The binder covers a patch of helices and adjoining loops on the thioredoxin-like protein YusE from Paenibacillaceae, where nonpolar side chains lie among charged and polar ones. It is a helical minibinder of 77 residues, and each candidate below is compared with the working design, meaning the best one so far. Every structure, gain, loss and tie described here is a computational estimate, not a measurement.

Target sequence: MNTKQSKITELNEKQLHALANIDIGKAAVLFTTPFCGTCKVALKMLEIVAETNVPYHLYQANINFTPFFREHWQIKSIPALVIIENGSIAKTIYAMRSVADLYEQLT

Starting binder sequence: SGARRLLREFAARVEGGETPSDEEFRRAAREIVKMASRRNTRRFLRDADEALAEAESDEDLRRRLREVLERMIRRML

This is the structural model for those sequences.
């Protein structure tokens, strides 16, 4: 697949609704905003993890354009990595301290 | 296996002085990481964390990450 600037597919709210209603096994969605420094670092960490053999489909979303999920999934701060297993939220990770730590949480 | 053959071919080209394109490198890297032990993967990730902390730009990060992966490949041969 051709990825121009980011290896992590960005989902809009319609696509996120589709993801939430379709059981694709294991998925993780990184919620961010533009101009958030810690979000940029988290995205780079996730991009590095994506080069490994983690069992999750990896996505990102702009929280400003996903207000339903901000409330529905009770996202308290950004960056936030929402873990979805078998169509339901399993947990949310706020502490993305390193690439190695993130890998361990996704394996 | 296919992944082991790809690793040998990639290593031989690099030792022969070739510089694989970024696309070729990423393709080989994905297959090689699938073969890596958990211990080797953790070492790669620690080195990647260092590269992320030290990089001055996105291009510099890309270069550093490529070097990290090349070191991992050499250790696996």

### Candidate 1: position 49

The substitution is aspartate 49 to phenylalanine, in the binder's third helix. Asp49 rests against the target's Ser98 and Val99 and hydrogen bonds to the backbone of Val99 and Ala100. Carrying it, the modelled complex appears less stable than the starting design, which stays. The variant cannot be placed reliably on the target. A carboxylate can accept hydrogen bonds from backbone NH groups and a phenyl ring is no substitute, so an anchor is probably lost.

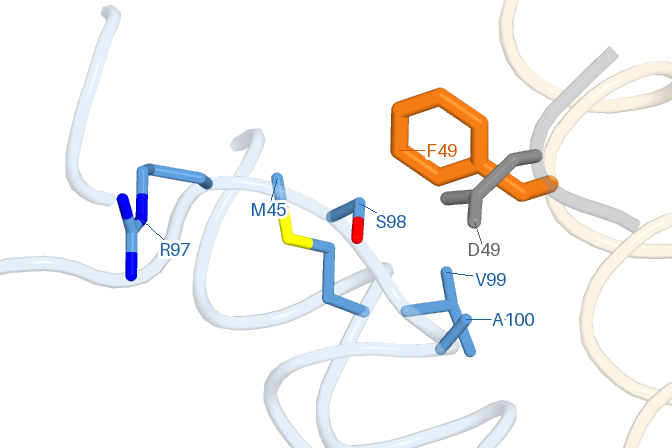
Aspartate 49 to phenylalanine, overlaid on the earlier pose, with the old side chain gray, the new one orange and target residues, including Ser98, Val99 and Ala100, blue. Throughout, dashed lines are the polar contacts of just the one model drawn; some don't hold up in repeat predictions, and the text doesn't count them.

### Candidate 2: positions 45 and 52

Two substitutions come together in helix 3: leucine 45 to methionine and leucine 52 to tyrosine. Leu45 touches the target's Ala100 and Tyr103, and Leu52 its Lys44 and Met45. The predicted binding outlook is negative, and neither is kept. No trustworthy pose emerges. Tyrosine may be too bulky here, but the two effects cannot be separated.

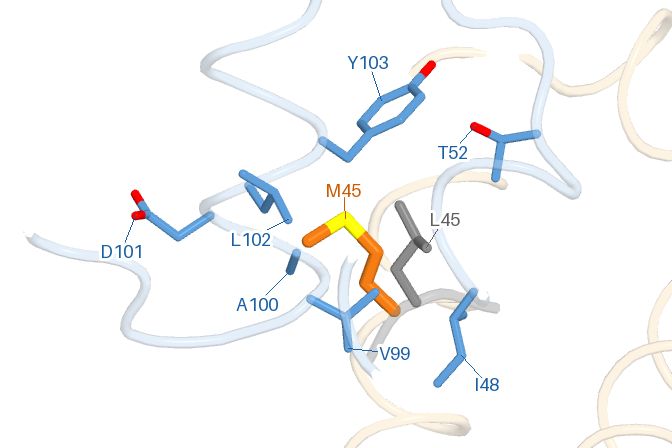
Leucine 45 to methionine, overlaid on the earlier pose, near target Ile48, Val99, Ala100 and Tyr103.

### Candidate 3: position 38

Next is arginine 38 to glutamate, in helix 3. Arg38 forms a salt bridge with the target's Glu104 and a hydrogen bond with its Thr107. In the modelled complex, the variant binds about as favorably as the working design, which stays in place. Glu38 makes no lasting target contact, so the arginine's interactions seem to be worth little, as is common for polar pairs competing with water.

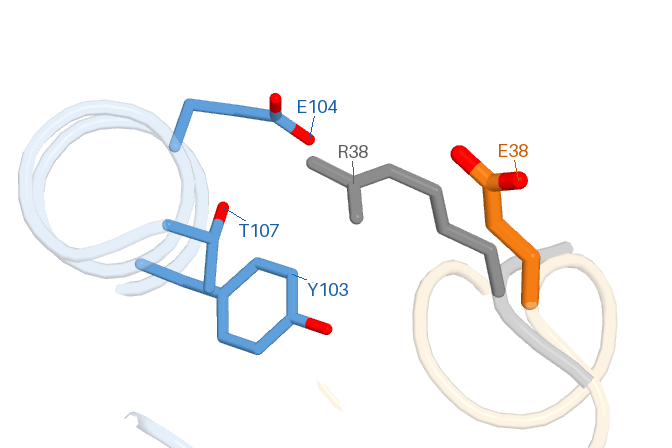
Arginine 38 to glutamate, with target Tyr103, Glu104 and Thr107.

### Candidate 4: position 33

In helix 2, valine 33 to methionine changes a residue that lies against the target's Thr52. With this substitution, the predicted complex appears far more stable, and it becomes the working design. Met33 touches the same threonine. Its longer, flexible side chain plausibly fits against that loop better than the short, branched valine.

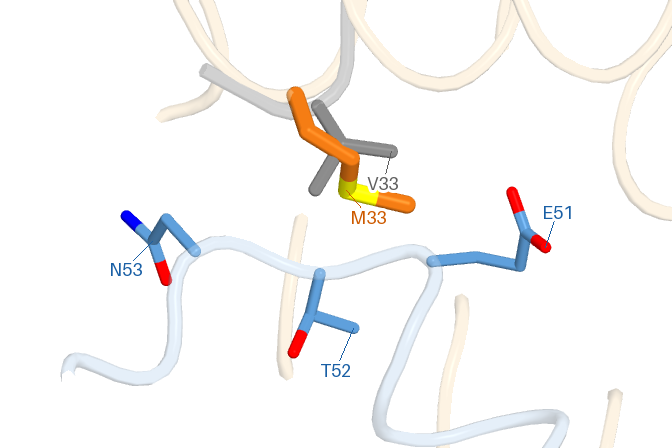
Valine 33 to methionine, beside target Glu51, Thr52 and Asn53.

### Candidate 5: position 22

This one is aspartate 22 to histidine, in helix 2, where Asp22 only grazes the target's Thr3. The computed effect on binding is likely negative, so aspartate stays. His22 has no regular partner on the target, while binder Met33 gains contact with target Glu51. These contacts do not explain the decline.

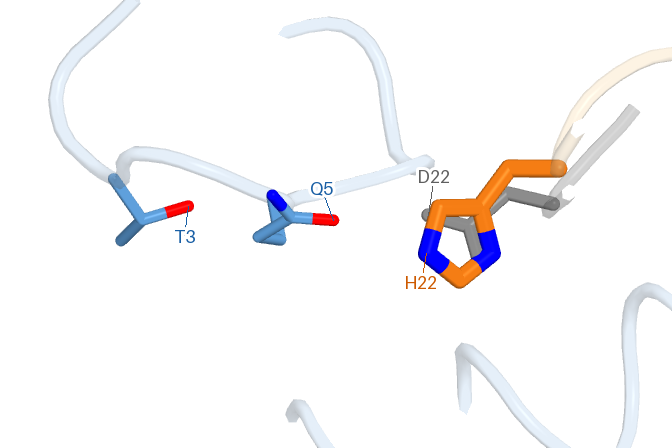
Aspartate 22 to histidine, with target Thr3 and Gln5.

### Candidate 6: position 70

Glutamate 70 to alanine alters a helix 4 residue with no sustained target contact. The variant is predicted to bind far more favorably than the working design, and Ala70 is carried forward with Met33. The alanine also stays clear of the target, although binder Thr41 now meets target Thr52. The benefit is presumably indirect, perhaps through alanine's preference for helices or a small adjustment of the fold.

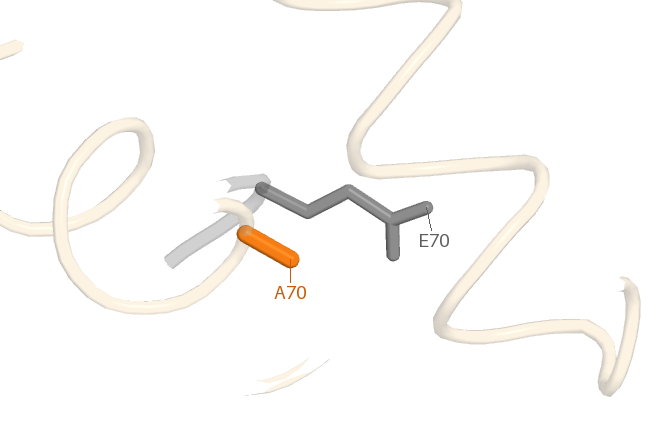
Glutamate 70 to alanine, with no target residue near enough to draw.

### Candidate 7: position 33

The substitution is methionine 33 to isoleucine, at the helix 2 contact with target Thr52. Carrying isoleucine, the modelled complex appears far less stable than the working design, so methionine stays. Ile33 still touches Thr52. Like valine, isoleucine branches at the beta carbon, and both fare much worse than methionine, suggesting that shape and reach matter beyond simply being nonpolar.

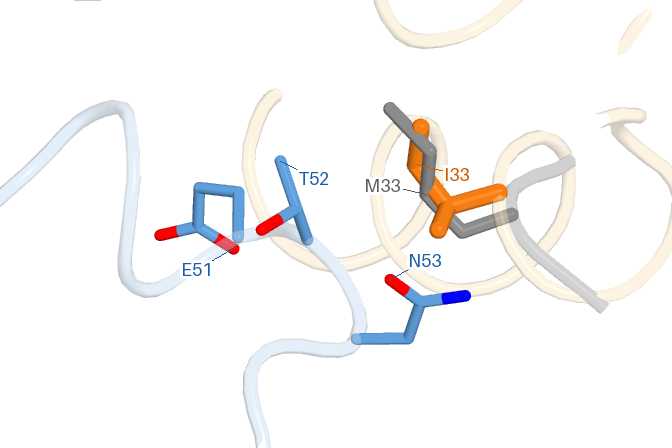
Methionine 33 to isoleucine, beside target Glu51, Thr52 and Asn53.

### Candidate 8: position 29

Alanine 29 to valine enlarges a helix 2 residue that just brushes the target's Glu51. The predicted binding outlook is strongly negative, and the substitution is dropped. Val29 does make fuller contact with Glu51. It may crowd the glutamate or screen its charge from water, and valine also suits helices less well than alanine.

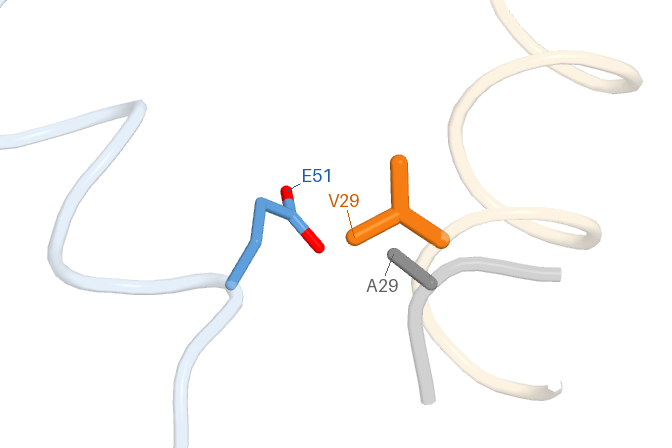
Alanine 29 to valine, next to target Glu51.

### Candidate 9: positions 21 and 61

This pair is serine 21 to asparagine, in a loop, and leucine 61 to aspartate, in helix 4. Ser21 scarcely reaches target Asn2, while Leu61 leans on target Lys44. In the modelled complex, the variant binds less favorably than the working design, and both are dropped.

Asn21 has no persistent contact. Asp61 still lies against Lys44 and adds a salt bridge to it, but binder Leu52 loses its contact with that lysine. Binder Asp58 gains a salt bridge with target Lys40, and binder Arg62 approaches the like charge of target Lys4. The new ion pairs may not repay the lost nonpolar packing, though neither substitution is tested alone.

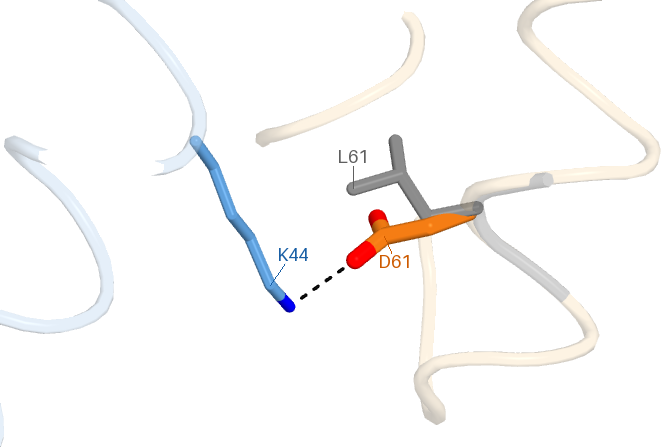
Leucine 61 to aspartate, next to target Lys44.

### Candidate 10: positions 33 and 45

Here methionine 33 to phenylalanine comes with leucine 45 to alanine. Met33, in helix 2, touches target Thr52, and Leu45, in helix 3, touches target Ala100 and Tyr103. Carrying both, the predicted complex appears more stable and becomes the working design.

Phe33 spans the target's Glu51 and Thr52, and Ala45 sits on its Val99 and Ala100. Binder Arg42 gains packing against target Tyr103 and Glu104, as does binder Phe44 against Thr52. Meanwhile binder Arg26 and Leu61 lose touch with target Glu51 and Lys44, respectively. Growing one side chain while shrinking another may let the helices settle differently, so the credit belongs to the pair.

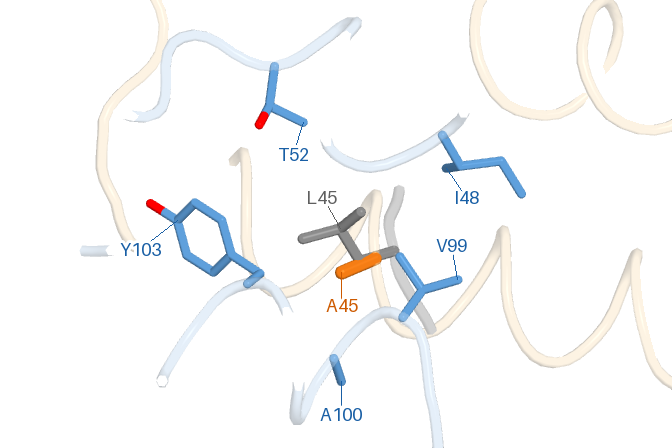
Leucine 45 to alanine, among target Ile48, Thr52, Val99, Ala100 and Tyr103.

### Candidate 11: position 33

Phenylalanine 33 to lysine replaces the ring lying on the target's Glu51 and Thr52. The expected effect on binding is negative, so Phe33 stays. Lys33 touches Thr52 and hydrogen bonds to its backbone but forms no salt bridge with Glu51, which binder Ala29 now contacts. The hydrogen bond probably cannot offset losing the ring and partly removing a charge from water.

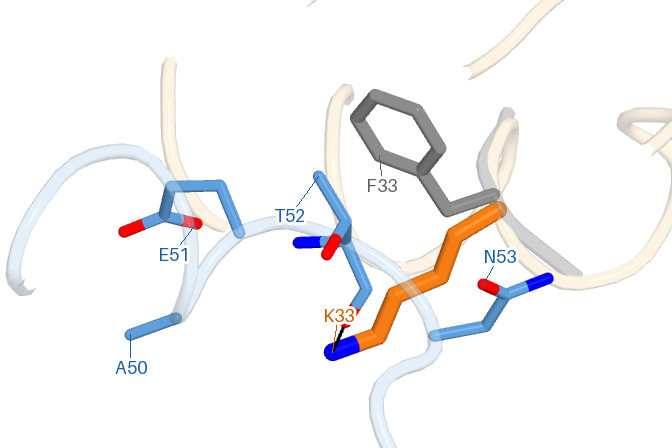
Phenylalanine 33 to lysine, with target Ala50, Glu51, Thr52 and Asn53.

### Candidate 12: position 33

Phenylalanine 33 to tyrosine adds a hydroxyl to that same ring over target Glu51 and Thr52. In the model, this variant binds far less favorably than the working design and is set aside. Tyr33 keeps both contacts and reaches target Asn53, while binder Arg26 returns to Glu51. The hydroxyl shows no hydrogen bond to the target, so it may be shedding water without compensation or nudging the ring out of place.

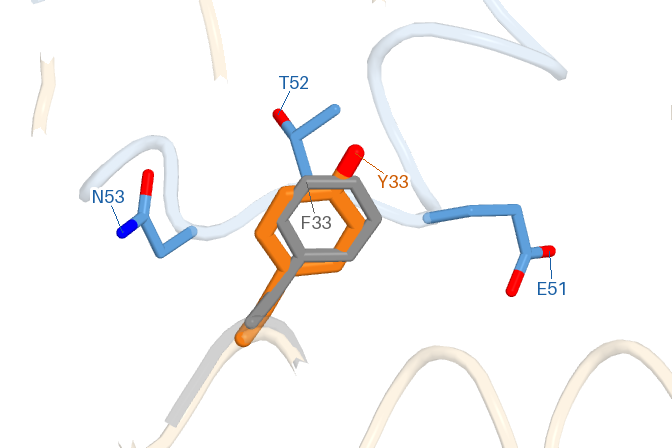
Phenylalanine 33 to tyrosine, beside target Glu51, Thr52 and Asn53.

### Candidate 13: position 25

Also in helix 2, phenylalanine 25 to arginine changes a residue resting on target Glu51. With arginine, the computed complex appears about as stable as the working design, which keeps Phe25. Arg25 forms a salt bridge with Glu51 but lies near the target's positive Lys7, so attraction, repulsion and lost packing may roughly cancel.

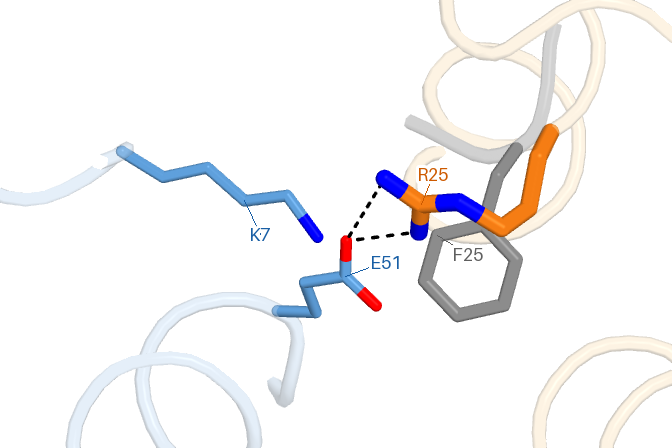
Phenylalanine 25 to arginine, with target Lys7 and Glu51.

### Candidate 14: position 42

The substitution is arginine 42 to tyrosine, in helix 3. Arg42 lies along the target's Tyr103 and Glu104 and forms a salt bridge with the latter. The predicted binding outlook is neutral, and arginine stays. Tyr42 touches both residues plus target Ala100, which binder Arg46 now meets too. Broader packing apparently makes up for the missing salt bridge.

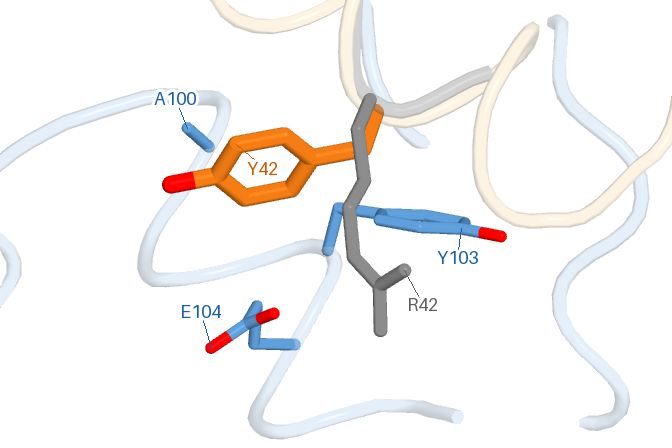
Arginine 42 to tyrosine, with target Ala100, Tyr103 and Glu104.

### Candidate 15: positions 29 and 49

This candidate combines alanine 29 to methionine, in helix 2, with aspartate 49 to arginine, in helix 3. Ala29 skims target Glu51, while Asp49 touches target Ser98 and Val99 and hydrogen bonds to the backbone of Val99 and Ala100. The variant is modelled as binding far less favorably than the working design, and neither substitution is kept. There is no dependable pose to inspect. Arginine cannot accept aspartate's hydrogen bonds and methionine may crowd Glu51, so either or both could be responsible.

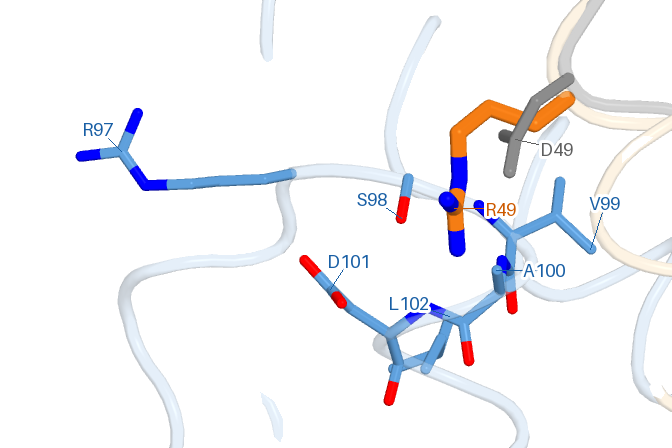
Aspartate 49 to arginine, overlaid on the earlier pose, near target Arg97, Ser98, Val99 and Ala100.

### Candidate 16: position 52

Leucine 52 to tyrosine now comes alone. In the working design, this helix 3 leucine touches the target's Lys44 and Ile48. Carrying tyrosine, the predicted complex appears far less stable, so Leu52 stays.

Tyr52 keeps those contacts, reaches target Val99 and hydrogen bonds to the backbone of Lys44. Elsewhere, binder Arg26 meets target Glu51 and the backbone of binder Ala36 hydrogen bonds to target Asn53, but binder Phe25 and Ala48 come away from target Glu51 and Ile48, respectively. The larger ring seems to shift the binder out of its better fit.

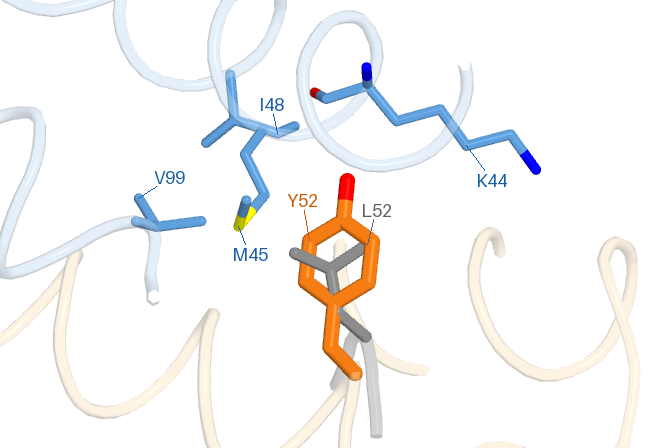
Leucine 52 to tyrosine, among target Lys44, Met45, Ile48 and Val99.

### What YusE wants from a binder

The best design overall is candidate 10, predicted to bind far better than the start. Its net substitutions are valine 33 to phenylalanine, leucine 45 to alanine and glutamate 70 to alanine, and its interface is modelled with confidence.

Final binder sequence: SGARRLLREFAARVEGGETPSDEEFRRAAREIFKMASRRNTRRFARDADEALAEAESDEDLRRRLREVLARMIRRML

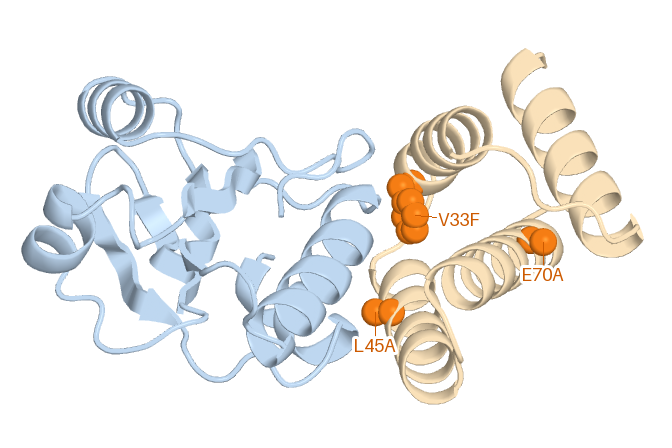
The whole final complex, with the target pale blue, the binder pale orange and side chains that differ from the start as orange spheres.

Binder helix 3 carries most of the predicted interface. Its Phe44, Ala48 and Leu52 gather around target Ile48, joined by Leu65 from helix 4, while binder Thr41 touches target Thr52 and Tyr103, and binder Asp58 pairs with target Lys44. Of these positions only 52 is varied, and leucine is favored over tyrosine.

The predictions also favor aspartate at 49, to accept hydrogen bonds from the target backbone at Val99 and Ala100, and a sizeable nonpolar side chain without beta branching at 33, against target Thr52. Phenylalanine there, paired with alanine at 45, does best. They favor alanine at 29 and 70 and aspartate at 22, even though these make little or no target contact. Binder positions 25, 38 and 42 each tolerate the very different residue tried.

They disfavor replacing the binder's carboxylate at 49, placing a charge or hydroxyl at 33, and adding bulk at 29 or 52, even where doing so brings new contacts.